# Mutating a nanobody against a cellobiose-specific IIB protein

The target is the PTS system cellobiose-specific IIB component from Erysipelotrichales.

Target sequence: MNILLVCACGASTSILVEAMKNALTESEADWFIEAKSIQEVKESVGKYDVILMAPQIRYQRKMLEEIAAPYDIRVLDIDSVAYGTCNGEKILNSVRSL

Starting nanobody, numbered sequentially along the chain: EVQLVESGGGLVQPGRSLTLSCAASGFTSDLYYMGWYRQAPGKQRELVAAITPGGPLYADSVKGRFTISRDNAKNSIYLQMNSLRPEDTALYYCALYQFYFDGDDFDVKEYWGQGTQVTVSS

Predicted structure:
Amino acid sequence: MNILLVCACGASTSILVEAMKNALTESEADWFIEAKSIQEVKESVGKYDVILMAPQIRYQRKMLEEIAAPYDIRVLDIDSVAYGTCNGEKILNSVRSL
Amino acid sequence: EVQLVESGGGLVQPGRSLTLSCAASGFTSDLYYMGWYRQAPGKQRELVAAITPGGPLYADSVKGRFTISRDNAKNSIYLQMNSLRPEDTALYYCALYQFYFDGDDFDVKEYWGQGTQVTVSS
């Protein structure tokens, strides 16, 4: 599973990425998680299975879905409370339930 | 007006220790996350350690060697760096993230210090 977190400012998402990695189970050890800005997504989008959209960039959902559509990649919202409390487990549960 | 001042960097030999400090001032609301990032020449800035509501988080490359801590009375965080290696050489930045919920809206503001240099060399 290759997971991309997309945000307006990549630095704060680094903490979430680390919290999600800490919440991975042994069966998920090969899952790949990284963060990119929305400007960087287009050049590399094809390598991911799912995109998680940070709450501060919700206004760009349509553009992100258009970038993802040719690759059949799901775009999911990151819950604002989970983002603000750095709850990596809760965010991972959104991916696990696909 | 949030200000972050890093200190404690220097030149040290491999295997030695350093303690970095970051003093925060000028904030007026809830302070949620602070952490340490580093940037080596020619590389992107990377997370080193952070203090979150769920406790401390560490990058894999520093687990077991580095410890982040907080002194609420001084509005400061610290990074104890043990068993230093040449690959730990970088400019180390303190960061502060302040999160806002405004009705249904969500916002985050990021603040950065100027950095303190750590050089690990023989």

All structures and outcomes here are computed predictions, untested by experiment.

1. Q: Does P53T impair binding of this nanobody to the target? A: No; predicted binding is left intact. In the binder's CDR2 loop, proline only grazes target T85, while threonine hydrogen bonds to that residue's backbone. The new bond brings no clear gain, and the starting design stays the running best.

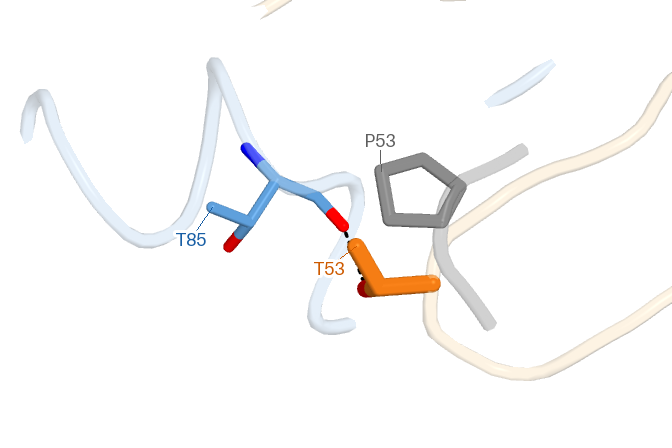
P53T beside target T85, with the old side chain in gray, the new one in orange and the target in blue. Only one of the repeated predictions is pictured each time, with dashes for its possible hydrogen bonds; a bond that most other predictions lack is treated as absent in the text.

2. Q: Will the target be bound less tightly after Y33F? A: No, about as tightly, the prediction says. Removing this CDR1 tyrosine's hydroxyl loses a hydrogen bond to the backbone of target G84, but the ring still rests against G84 and C86 and now meets T85. The hydroxyl seems dispensable, though the mutation is not kept.

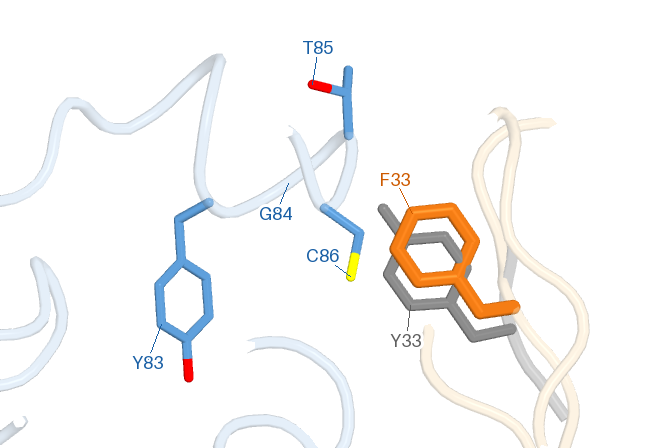
Y33F with target Y83, G84, T85 and C86.

3. Q: If you tried Y33W, what outcome would you anticipate? A: A predicted improvement. Tryptophan keeps tyrosine's contacts, including the hydrogen bond to target G84, and also reaches target S12, I15 and Y83. Nearby, binder L31 settles against target G84. Since phenylalanine makes little difference, the broader double ring probably helps by covering more of this surface. Y33W joins the running best.

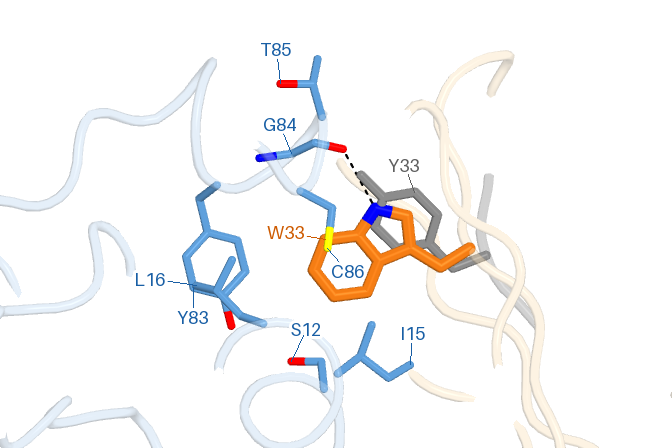
Y33W among target S12, I15, L16 and Y83 through C86.

4. Q: Does T52L sacrifice binding strength? A: Yes, predicted strength is sacrificed. Threonine in CDR2 sits against target C86. Leucine keeps that contact and adds target I15, while binder L31 loses touch with target G84. The larger side chain may disturb the neighboring fit, so an added contact need not be a gain. T52 stays.

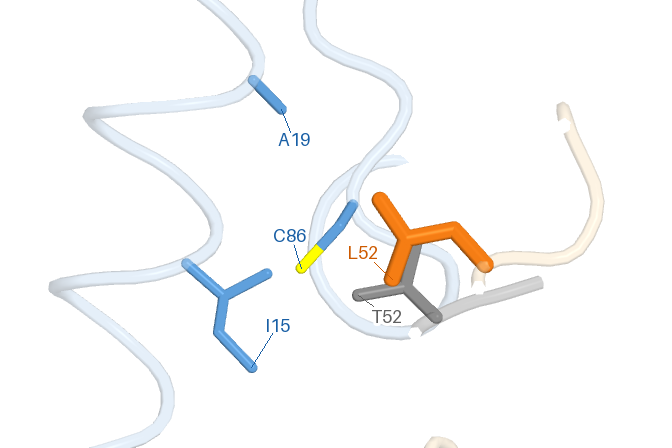
T52L with target I15, A19 and C86.

5. Q: What is the impact of Y58D on binding strength? A: Computed strength is essentially unaffected. Tyrosine and aspartate alike only skim target E18, which may be why a negative charge at this CDR2 position costs little. The running best is unchanged.

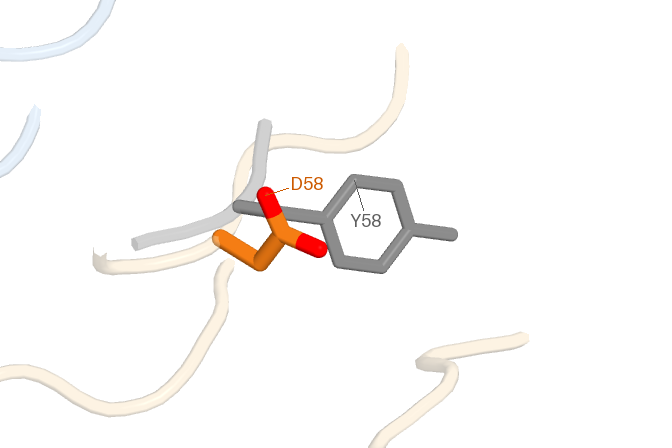
Y58D, with no target residue near enough to draw.

6. Q: Is the F106V variant going to bind the target worse? A: Yes, it is predicted to bind worse. This CDR3 phenylalanine spans target P55, Q56, S80 and Y83, whereas valine reaches only P55. Binder W33 also loses target Y83. A new backbone hydrogen bond from binder D104 to target S80 apparently cannot replace the lost coverage, and F106 stays.

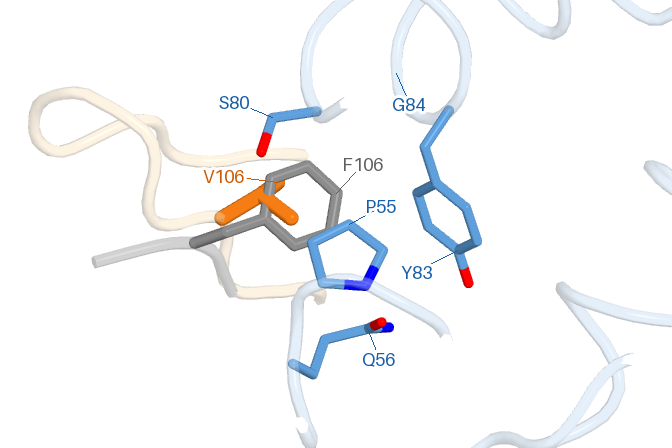
F106V with target P55, Q56, S80, Y83 and G84.

7. Q: Does F99V impair binding? A: Yes, predicted binding is impaired. Phenylalanine in CDR3 lies against target Y83 and G84, but valine holds only G84. Binder W33 loses target Y83 too, and binder L31 loses target G84. Although contacts form elsewhere, the ring seems to support a cluster of binder side chains on this patch. F99 is retained.

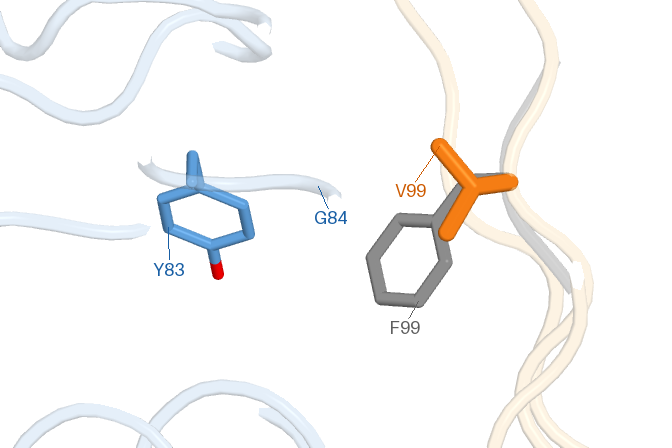
F99V beside target Y83 and G84.

8. Q: Will the target be bound less tightly after L57I? A: No, it is expected to be bound about equally tightly. Isoleucine keeps this CDR2 leucine's contacts with target E18 and A19 but gives up I15. Meanwhile, the backbones of binder G54 and target T85 form a hydrogen bond, perhaps an even trade. The running best keeps leucine.

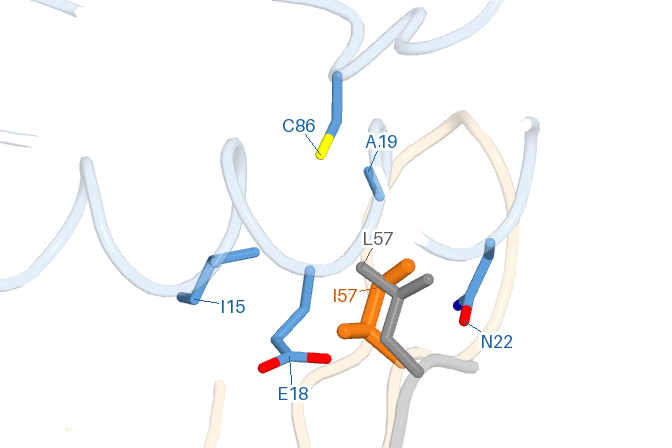
L57I with target I15, E18, A19, N22 and C86.

9. Q: If you tried D104W, what would you anticipate? A: Essentially no change in predicted binding. Aspartate hardly reaches target R58, and tryptophan gets no firmer hold. With so little contact, size and charge appear to matter little at this CDR3 position. The mutation is not carried forward.

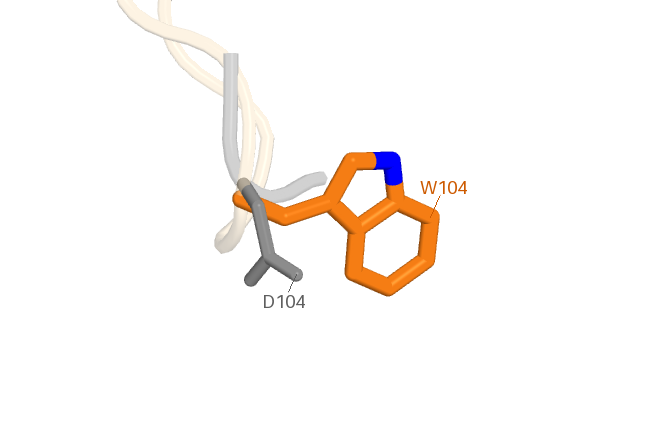
D104W, with no target residue close enough to appear.

10. Q: Does P53H sacrifice binding strength? A: Yes, computed strength falls. In the running best, proline now nestles against target T85, which histidine only brushes. Binder V108 also loses target Q56, and binder E110 loses its hydrogen bond to the backbone of target A11. Compact, rigid proline may seat the loop better, and it stays.

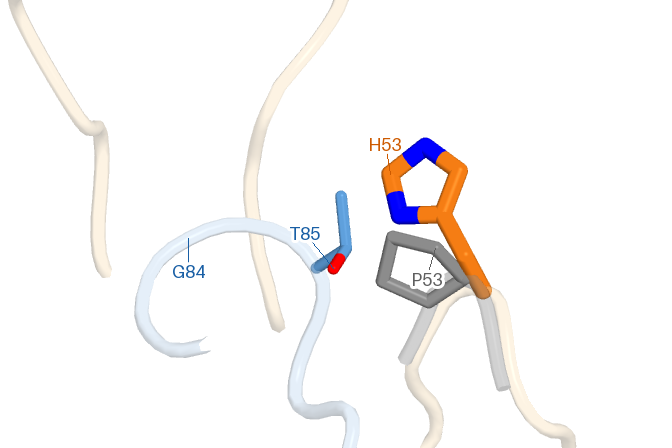
P53H beside target G84 and T85.

11. Q: What is the impact of Y97F on binding strength? A: Predicted strength increases. Either ring at this CDR3 position contacts target A11, S12 and I15, so the contacts do not explain the gain. One possibility is that burying tyrosine's hydroxyl against this largely nonpolar patch carries a cost that phenylalanine avoids. Y97F joins Y33W in the running best.

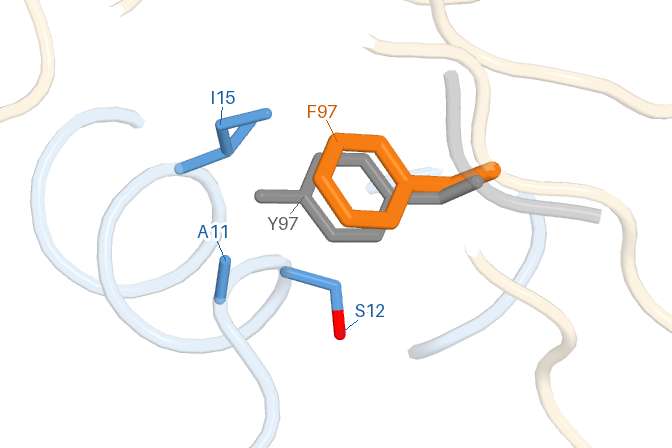
Y97F with target A11, S12 and I15.

12. Q: Is the variant with L31H, D104W and F106L going to bind worse? A: Yes, worse in the prediction. In CDR1, histidine loses leucine's hold on target G84 and T85. Binder L106 keeps target P55 and Y83 but misses Q56 and S80. Binder W104 leans on target R58 in place of a backbone hydrogen bond, and binder D105 gains a salt bridge to that arginine. Lost packing may outweigh these gains, but no single mutation can be blamed. None is kept.

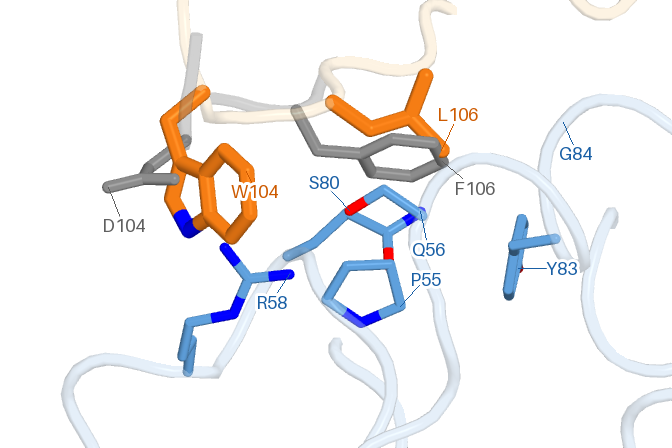
F106L and D104W with target P55, Q56, R58, S80, Y83 and G84.

13. Q: Does P53T impair binding now that the binder carries W33 and F97? A: Yes, modelled binding is impaired. Threonine again hydrogen bonds to the backbone of target T85, and binder Y37 loses contact with target I15. Unlike in step 1, the proline being replaced sits snugly against target T85, so there may be more to lose. P53 stays.

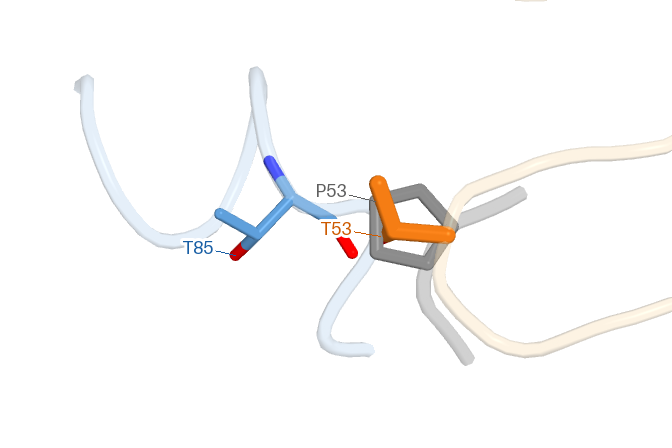
P53T next to target T85.

14. Q: Will the target be bound less tightly after L31Y? A: Yes, less tightly, by prediction. Leucine rests on target G84 and T85, while tyrosine finds no lasting contact. Histidine behaves the same way in step 12, suggesting that these polar rings fit the spot less well than an aliphatic side chain. L31 stays.

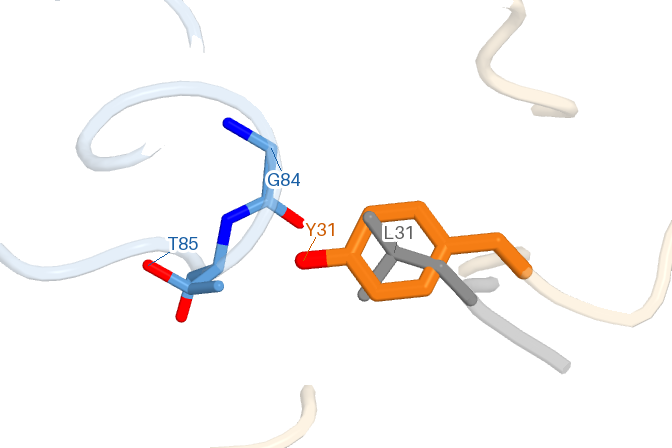
L31Y with target G84 and T85.

15. Q: If you tried D104E, what would you anticipate? A: Essentially no change in computed binding. Both residues make a backbone hydrogen bond to target R58. Lengthening the side chain preserves that bond and the negative charge, which plausibly explains the tie. The running best keeps D104.

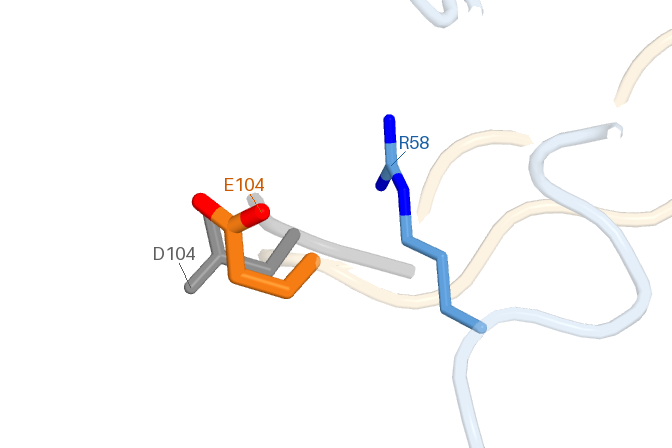
D104E beside target R58.

16. Q: Do P56T, L57V and V108E together sacrifice binding strength? A: No, predicted strength improves. Binder position 56 only grazes target N22 either way. Valine at 57 keeps target E18 and A19 and trades N22 for I15, while the backbones of binder G54 and target T85 form a hydrogen bond. In CDR3, E108 replaces valine's simple contact with target Q56 by hydrogen bonds to target S12 and Q56. A carboxylate suits those polar partners, but its contribution is not isolated. All three mutations enter the running best.

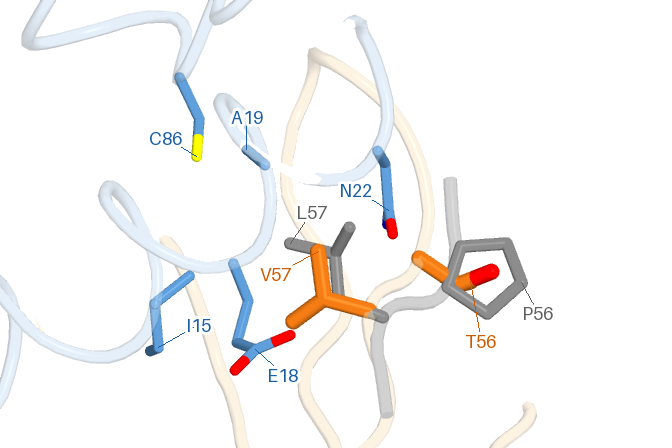
L57V and P56T with target I15, E18, A19, N22 and C86.

17. Q: Is F106V going to make this running best bind worse? A: No, it is predicted to bind about equally. Valine gives up target Q56 and Y83 but keeps P55 and, unlike in step 6, S80. That contact, or binder E108 holding target Q56, may cushion the loss of the ring. With nothing gained overall, F106 stays.

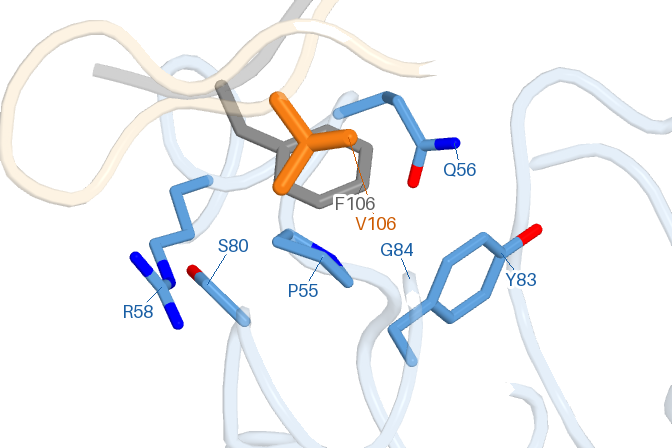
F106V among target P55, Q56, R58, S80, Y83 and G84.

18. Q: What is the combined impact of V57L, F106S and E108Y? A: Predicted binding strength decreases. Leucine at 57 meets the same target residues as valine. Serine at 106 retains only target Q56, losing P55, S80 and Y83. Tyrosine at 108 lies against target C9 and S12 and hydrogen bonds to S12, but no longer to Q56. A looser grip around target P55 and Q56 is a plausible cause, though the effects cannot be separated. None is kept.

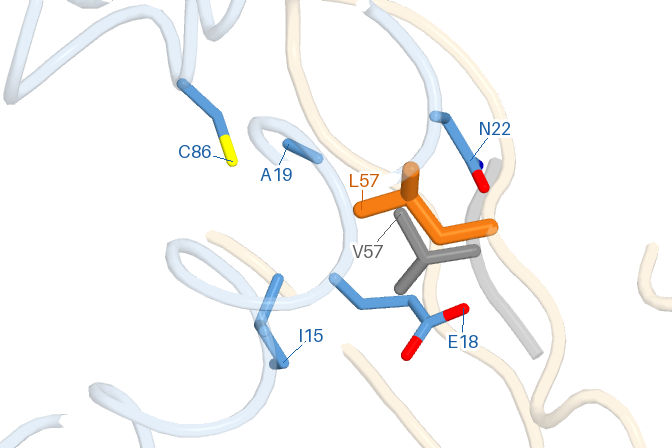
V57L with target I15, E18, A19, N22 and C86.

The best design overall comes from step 16. It carries Y33W, P56T, L57V, Y97F and V108E, and is predicted to be far better than the start, with a confidently modelled interface.

Final sequence: EVQLVESGGGLVQPGRSLTLSCAASGFTSDLYWMGWYRQAPGKQRELVAAITPGGTVYADSVKGRFTISRDNAKNSIYLQMNSLRPEDTALYYCALFQFYFDGDDFDEKEYWGQGTQVTVSS

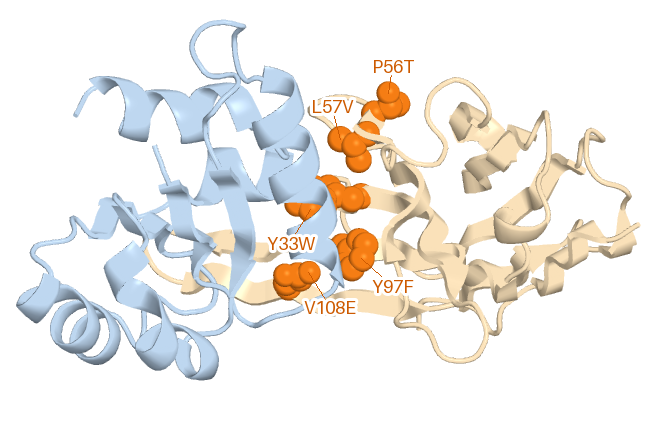
The whole final complex, with the target in pale blue, the binder in pale orange and side chains that differ from the start as orange spheres.

So what does this target want from a binder? The predictions favor broad, mostly nonpolar coverage of two helical patches on the target, one at A11, S12 and I15 and the other around Y83 to T85. On the binder, that means tryptophan at 33 to bridge them, phenylalanine at 97 on the first and phenylalanine at 99 on the second. Binder L31, T52 and P53 complete the fit against target G84 through C86.

Around target P55 and Q56, the predictions favor phenylalanine at binder 106, although valine is tolerated in the final design. A hydrogen-bonding glutamate at binder 108 is favored as part of a package with T56 and V57. Binder positions 58 and 104 tolerate the single mutations tried.

The predictions argue against shrinking binder F99 to valine, enlarging T52 to leucine, putting a polar ring at 31, or replacing P53 once it rests against the target. They also favor retesting a mutation whenever the rest of the interface changes, since the same swap can be neutral in one design and costly in another.